Mutating a minibinder against a BsuPI domain protein

The target was the intracellular proteinase inhibitor BsuPI domain-containing protein from Solirubrobacterales.

Target sequence: MEGSRRGWRSACAVAAASGALAVGCGGGERQDANEPAGTFKVAVTDASFPERQSIAGSSTMRVTVRNADTRTIPDIAVTITADDAEGGGGFTSRSADAGLSDPTTPLWIVDSEPRGGGTAYVSTWALGPLPAGQTRSFVWRVTPVVAGSHTLRYRVAAGLNGRARAQTPSGDDPSGVFRVMVSRTPPQATVDPKTGDVVTASP

Starting binder sequence: GLSEEERLEYFKEKFDELKEEAEEIREEAKEEGNEKKLAAVEKILDFFEDHGDAESADEMLDSVQAGKNLIEAVKRPFQ

Backbone model:
Amino acid sequence: MEGSRRGWRSACAVAAASGALAVGCGGGERQDANEPAGTFKVAVTDASFPERQSIAGSSTMRVTVRNADTRTIPDIAVTITADDAEGGGGFTSRSADAGLSDPTTPLWIVDSEPRGGGTAYVSTWALGPLPAGQTRSFVWRVTPVVAGSHTLRYRVAAGLNGRARAQTPSGDDPSGVFRVMVSRTPPQATVDPKTGDVVTASP
Amino acid sequence: GLSEEERLEYFKEKFDELKEEAEEIREEAKEEGNEKKLAAVEKILDFFEDHGDAESADEMLDSVQAGKNLIEAVKRPFQ
């Protein structure tokens, strides 16, 4: 992240690259310019996703993380993968992406993403710096579009480019698994007695 | 009110309208070159093909509401 005057045509350390390259673009490029190296302690304090769902019936996935380190985590992030999704995602990302595409075979459509959390990385959301002792929740609202048994995995990171790594306080990977059965039978609908509109039976 | 047969026929008609909307979204995704949206709407069209012939009006009503949910899910912009 060298000064814009000099670094305008070449990113920081890449100024030595053959041919001068200008760096001035925003977005997900070179987020690691200020990412400190090291291992940061994180705790996953909540991880929930309904084990039984119905096709077309919306559900919420939540992964809540706490910074268990004494330093600020530079960029708290979560990656979602699915064992039976080509391309590894399973969740259809809505993030803007100038340099990457996510041609994920969709098992769920993401109705809403963790706010402000889209990244250029496949099936990865980041919510920025996380000060020591603070907690951050990643919340997805999703709609399943493929019936069957699916296995989803989440993994927490402390940065997007591998310099800042995450571990639990015990030294394990801060990751987990959701095993989900999606019924081909859609949720039961009812009629709202006030409006006459069809509504889905809760929950 | 409507008879069971009339309710079933009404809900099948509504389901077919939703299927047509999904087909329009598919064509829009093709024109946009939006591969993520296209993949998603293709799964939604599989749903419409699989659920269009329910035996009871209540089952068909469930499918209509599910179809509405799926349309809403795929209409939101993909970036």

Every structure and binding effect described here was predicted by computation, not measured.

Trial 1 made the mutation K43Y in the binder's second helix and was predicted to weaken binding greatly. Lys43 had rested against target Val145 and Val146. The tyrosine kept Val146 but traded Val145 for target Pro106, while binder Lys36 gained contacts with target Thr92 and Ser95. Those gains did not compensate, which suggested that a rigid ring was a poor substitute for lysine's flexible, charged chain. The starting design remained the current lead.

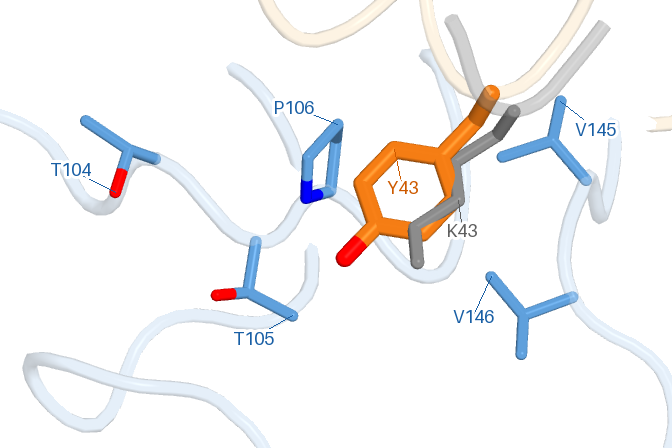
K43Y beside target Pro106, Val145 and Val146, with the old side chain gray, the new one orange and target residues blue. Only one of the repeated predictions is pictured each time, with dashes for its possible hydrogen bonds; the discussion ignores those that don't recur across predictions.

Trial 2 combined K36R/Q65V/L70A, and predicted binding was sharply reduced. Binder Lys36 had only grazed the target, whereas in the third helix Gln65 had lain against target Ala189 and Val198, and Leu70 against target Ala56. The variant could not be placed reliably on the target. Shortening two packing side chains may have left gaps, but no single mutation could be blamed.

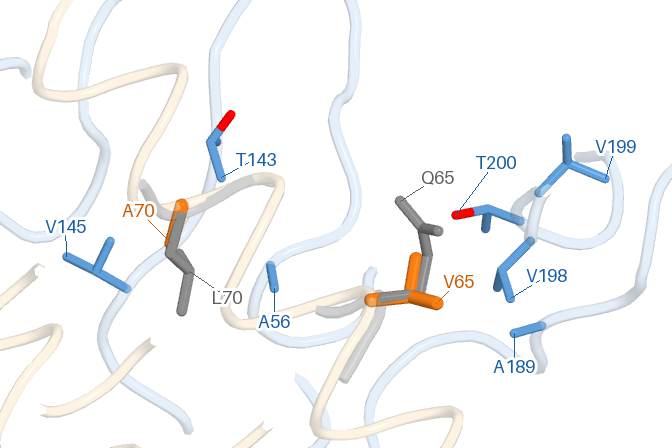
Q65V and L70A overlaid on the earlier pose, near target Ala56, Ala189 and Val198.

In trial 3, I44F/F47K/Q79N had a strongly negative predicted effect. Two hydrophobic residues of the binder's second helix, Ile44 and Phe47, had met target Ile109 and Ile55 respectively, while the terminal Gln79 had made little contact. No dependable complex emerged. Either added bulk at position 44 or a charge beside target Ile55 could have disrupted the nonpolar packing.

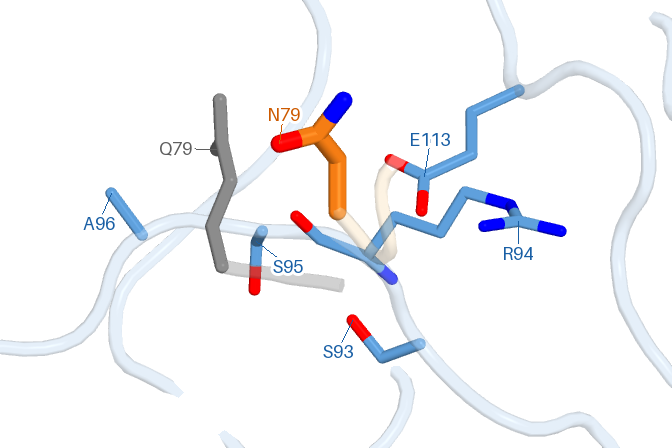
Q79N overlaid on the earlier pose, near target Arg94, Ser95 and Ala96.

Trial 4 tested I44F alone, which was predicted to impair binding severely. The phenylalanine touched target Val145 instead of Ile109, and binder Phe47 picked up target Pro186. This one mutation was thus enough for a large predicted loss, though that did not clear its companions in trial 3. Both side chains being hydrophobic, the site seemed to depend on isoleucine's compact, branched shape.

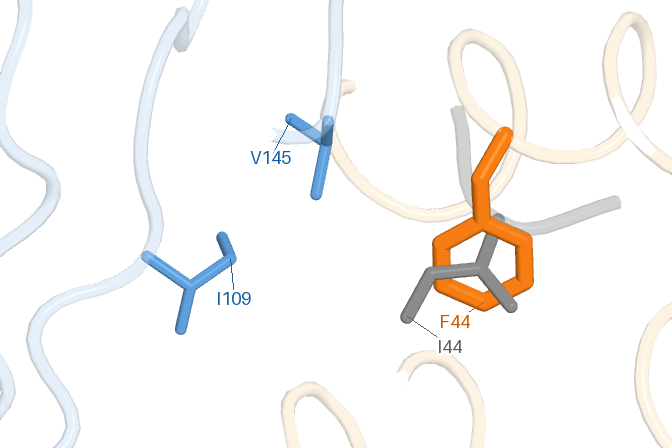
I44F with target Ile109 and Val145.

Trial 5 introduced K43L/D62I/R76Y, and predicted binding fell steeply. Besides the contacts of binder Lys43, the mutations put at risk those of Asp62, which had touched target Gln188 and hydrogen-bonded to the Ala189 backbone. Binder Arg76 had made a backbone hydrogen bond to target Arg94 while placing like charges close together. Any relief of that repulsion was evidently insufficient, and without a trustworthy bound model the cause stayed unresolved.

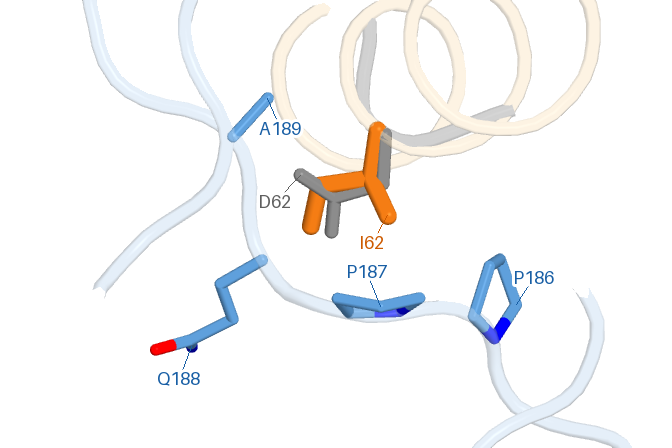
D62I overlaid on the earlier pose, near target Gln188 and Ala189.

Trial 6 placed L61K in the third helix and was predicted to strengthen binding. Like the leucine, the lysine lay against target Ala189 and Val198, and Phe11 in the binder's first helix now reached Val198 too. Lysine's hydrocarbon stem could supply nonpolar packing while ending in a water-friendly group, although such similar contacts only partly explained the gain. This variant became the current lead.

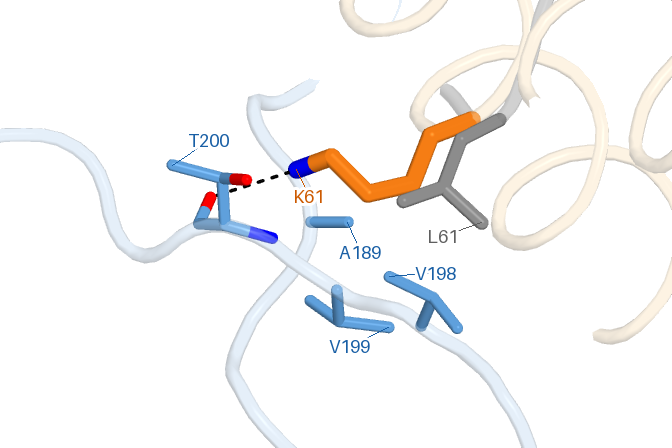
L61K with target Ala189 and Val198.

With K61T/A73R/F78Q in trial 7, predicted binding was essentially unchanged. Binder Thr61 kept target Val198 and exchanged Ala189 for Val191. Binder Arg73 gave up alanine's contact with target Ile109 but formed a salt bridge with Asp111 and hydrogen bonds to Ser58 and Thr143. Binder Gln78 stayed against target Arg94 and added a hydrogen bond to Glu113. The new polar contacts may only have repaid the cost of shedding water and losing nonpolar packing. The mutations were not kept.

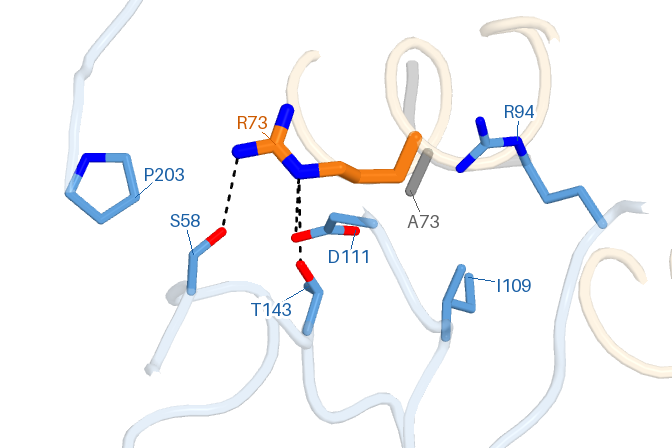
A73R with target Ser58, Ile109, Asp111 and Thr143.

Trial 8, F11R/K61R/A66V, was predicted to weaken binding substantially. Neither arginine held a lasting contact, whereas binder Phe11 and Lys61 had both touched target Val198. Binder Val66 kept target Pro186 and added Ile55, but binder His51 lost its hydrogen bond to the target Arg184 backbone. Lost packing around Val198 or crowding by the valine could each have contributed.

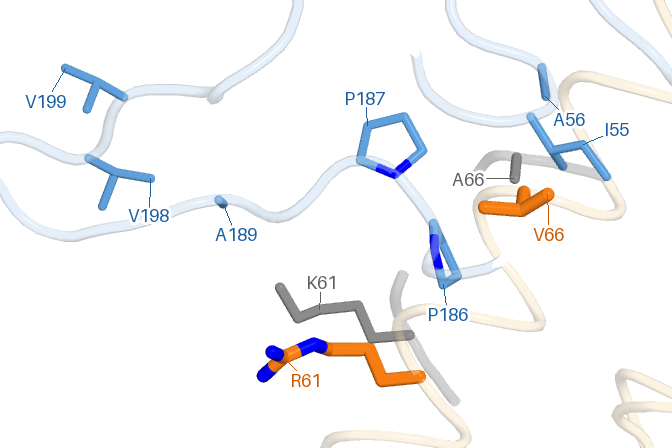
K61R and A66V with target Ile55, Pro186, Ala189 and Val198.

For K36R/E42N/K43L in trial 9, the predicted effect was strongly negative. Binder position 36 exchanged a hydrogen bond to the target Ser95 backbone for contact with Asp102, and position 42 stayed off the interface. Binder Leu43 retained target Pro106, Val145 and Val146 and added Thr105, while binder Ala39 lost Pro106. These modest changes did not readily explain so large a loss, though K36R and K43L had each appeared in an unfavorable combination before.

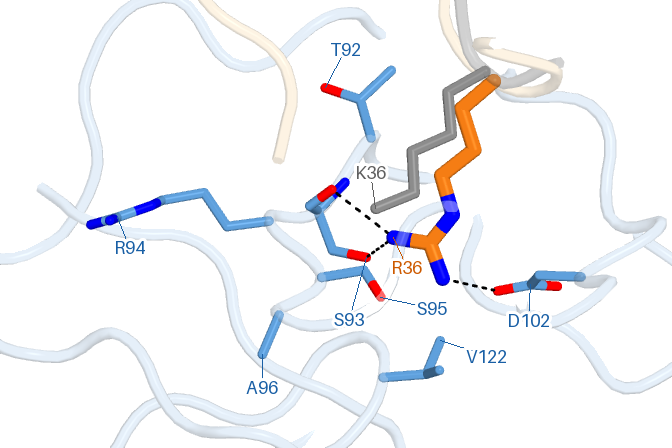
K36R with target Ser95 and Asp102.

Trial 10 made K36Q, which left predicted binding about the same. The hydrogen bond to the target Ser95 backbone disappeared, and the glutamine only brushed target residues such as Thr92 and Thr104. Neither that bond nor the positive charge appeared essential. The current lead stayed as it was.

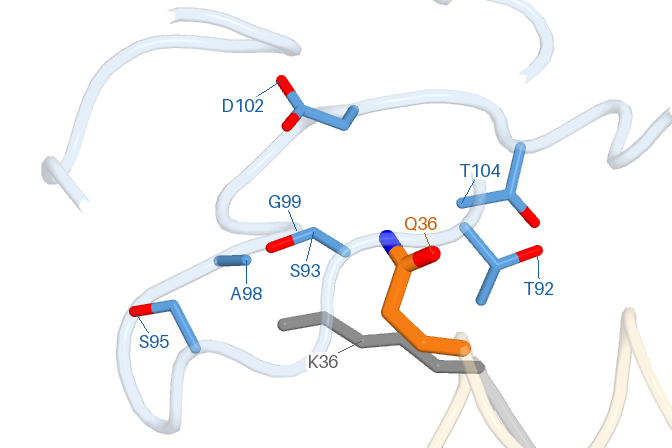
K36Q with target Thr92, Ser95 and Thr104.

Trial 11 combined K36Q/A39R/P77A and was predicted to improve binding. This time binder Gln36 hydrogen-bonded to target Thr92 and Thr104 in place of lysine's bond to Ser95. Binder Arg39 kept alanine's contact with target Pro106 and extended to Pro103. Binder Ala77, like the proline, bonded through its backbone to target Arg94, now backbone to backbone, while binder Ala73 lost its bond to that residue. Since K36Q alone had been neutral, the gain presumably needed at least one of the other mutations, perhaps through a closer fit to the target's loop. All three joined L61K in the current lead.

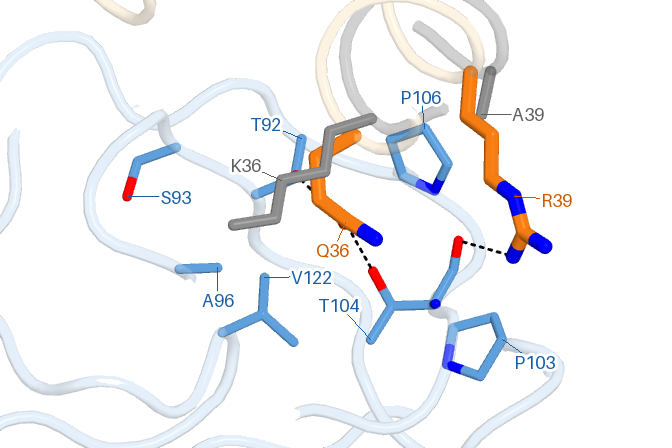
K36Q and A39R with target Thr92, Pro103, Thr104 and Pro106.

In trial 12, L38A/A40T/D62S had a neutral predicted effect. Binder position 38 made no persistent contact in either form, and Thr40 met target Ile109 as alanine had. Binder Ser62 reproduced aspartate's contact with target Gln188 and its hydrogen bond to the Ala189 backbone, suggesting that a small polar group could serve without a charge. A few contacts elsewhere lapsed, and the mutations were not carried forward.

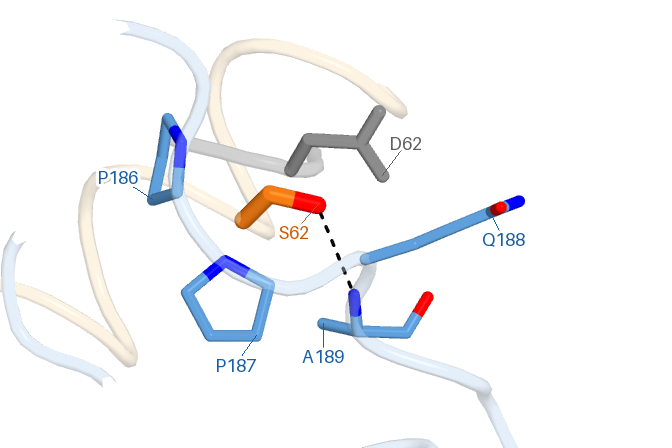
D62S with target Gln188 and Ala189.

Trial 13 tested K43Q, and predicted binding was greatly reduced. The binder shifted, with Gln43 leaving target Pro106, Val145 and Val146 to hydrogen-bond to the backbones of Gly196 and Val198. Binder Arg39 and Ala40 lost their hold on target Pro106 and Ile109. Together with the tyrosine and leucine variants, this suggested that the site favored lysine's pairing of a long nonpolar stem with a charged tip, although no salt bridge was seen.

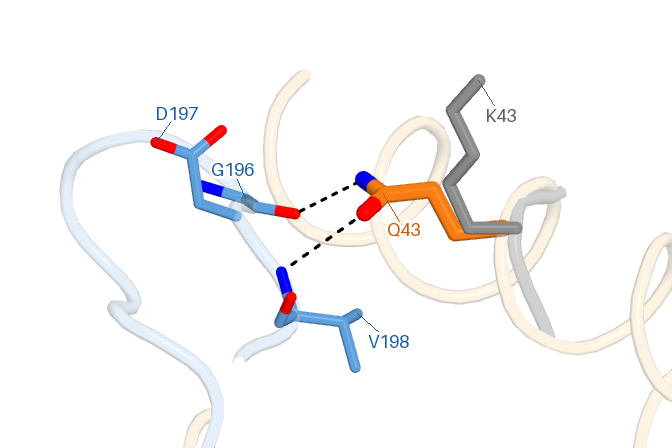
K43Q near target Gly196, Asp197 and Val198, with the old binder overlaid on the new pose.

I44R, in trial 14, was predicted to impair binding heavily. Binder Ile44 had sat against target Ile109, and with arginine there the binder found no convincing placement. Burying a charge would have been costly, but the earlier phenylalanine result implied that excess size or altered shape could also be responsible.

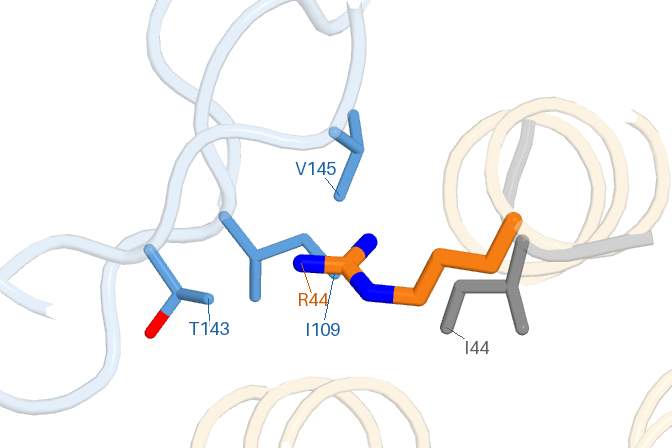
I44R overlaid on the earlier pose, near target Ile109, Thr143 and Val145.

Trial 15 introduced K61Q with no appreciable change in predicted binding. In the current lead, Lys61 touched target Ala189 and hydrogen-bonded to its backbone. The glutamine lacked that bond but spread across target Ala189, Val191 and Val198. A positive charge therefore seemed unnecessary if a polar side chain could still pack here, consistent with the threonine in trial 7. Lysine was retained.

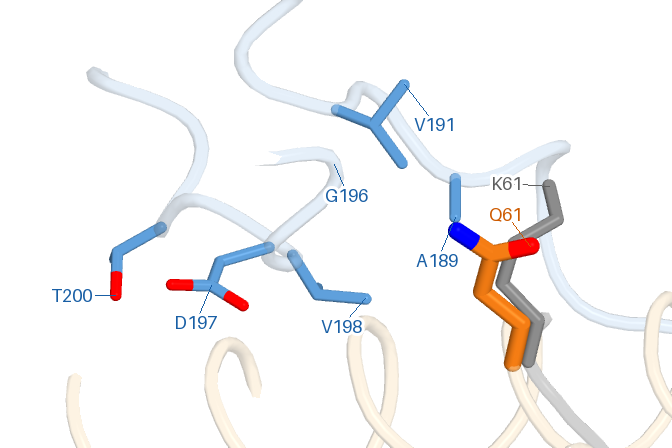
K61Q with target Ala189, Val191 and Val198.

Trial 16 made K61Q/D62S/V74Y, and the predicted effect was large and negative. Binder Val74 had rested on target Ile109, while Lys61 and Asp62 had held the target Ala189 backbone. The variant gave no reliable bound structure. K61Q had been tolerated alone and D62S in another combination, so suspicion fell on the tyrosine, which may have been too bulky for the valine's place.

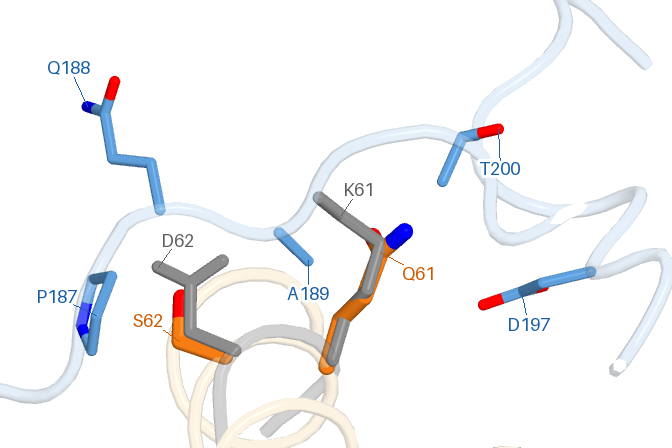
D62S and K61Q overlaid on the earlier pose, near target Gln188, Ala189 and Asp197.

After L2M in trial 17, predicted binding was effectively unchanged. This position lay in a loop at the binder's amino terminus, where neither side chain engaged the target consistently, so the conservative swap probably had little to act on. It was not adopted.

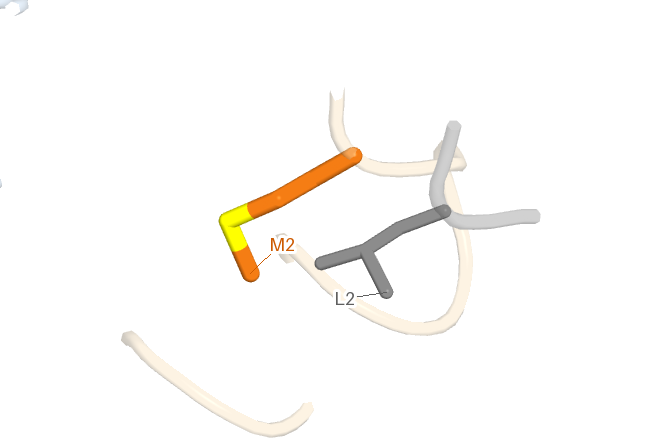
L2M, with no target residue close enough to be drawn.

Trial 18 combined V41A/K61Q/V74Y and was predicted to weaken binding markedly. Binder Val41 had made no stable target contact, unlike Lys61 at target Ala189 and Val74 at target Ile109. Again the complex could not be modelled with confidence. A second loss, now without D62S, strengthened the inference that tyrosine crowded the Ile109 site, though V74Y was never tested alone.

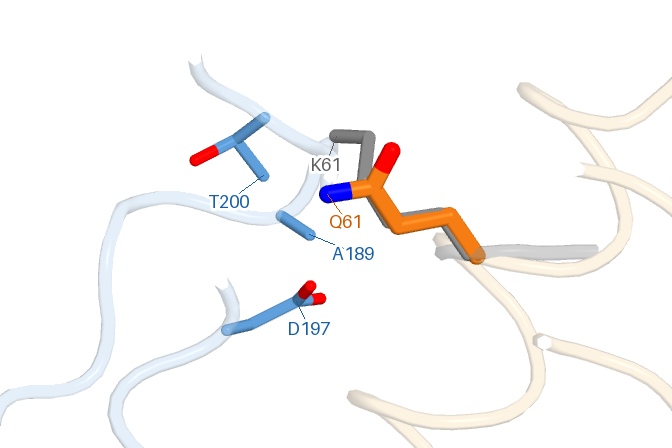
K61Q overlaid on the earlier pose, near target Ala189, Asp197 and Thr200.

The best design overall came from trial 11 and carried K36Q/A39R/L61K/P77A. Its predicted binding was much improved over the start, and its interface was modelled with confidence.

Final binder sequence: GLSEEERLEYFKEKFDELKEEAEEIREEAKEEGNEQKLRAVEKILDFFEDHGDAESADEMKDSVQAGKNLIEAVKRAFQ

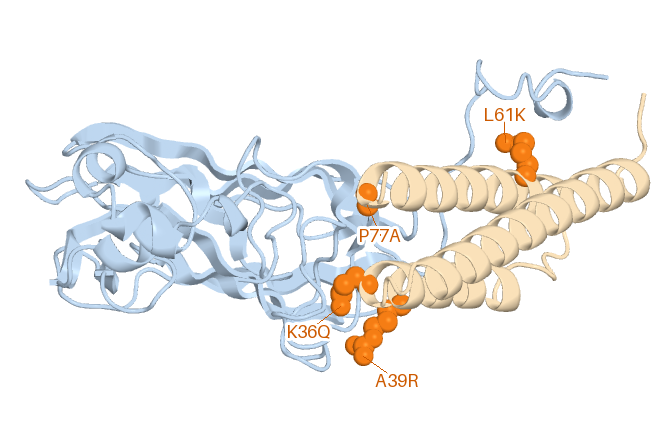
The whole final complex, with the target pale blue, the binder pale orange and side chains that differ from the start as orange spheres.

The predictions favored a binder whose second and third helices presented closely fitted nonpolar side chains. Binder Ala40, Ile44, Ala73 and Val74 gathered around target Ile109, where small or branched residues suited best. Beside them, binder Lys43 lay across target Pro106, Val145 and Val146, and no variant replacing it was tolerated. Binder Phe47, Ala66 and Leu70 covered target Ile55, Ala56 and Pro186 and appeared worth preserving, although they were changed only in combinations.

Around that center, the predictions favored polar side chains that could pack against or hydrogen-bond to target loops: lysine or glutamine at binder position 61 and aspartate or serine at 62, facing target Gln188 and Ala189. Binder Gln36, Arg39 and Ala77 were favored as a set along the target stretch from Thr92 to Pro106. The changes to avoid were replacing binder Lys43, putting a large residue at position 44 and probably at 74, and giving up established packing on the assumption that more hydrogen bonds would strengthen predicted binding.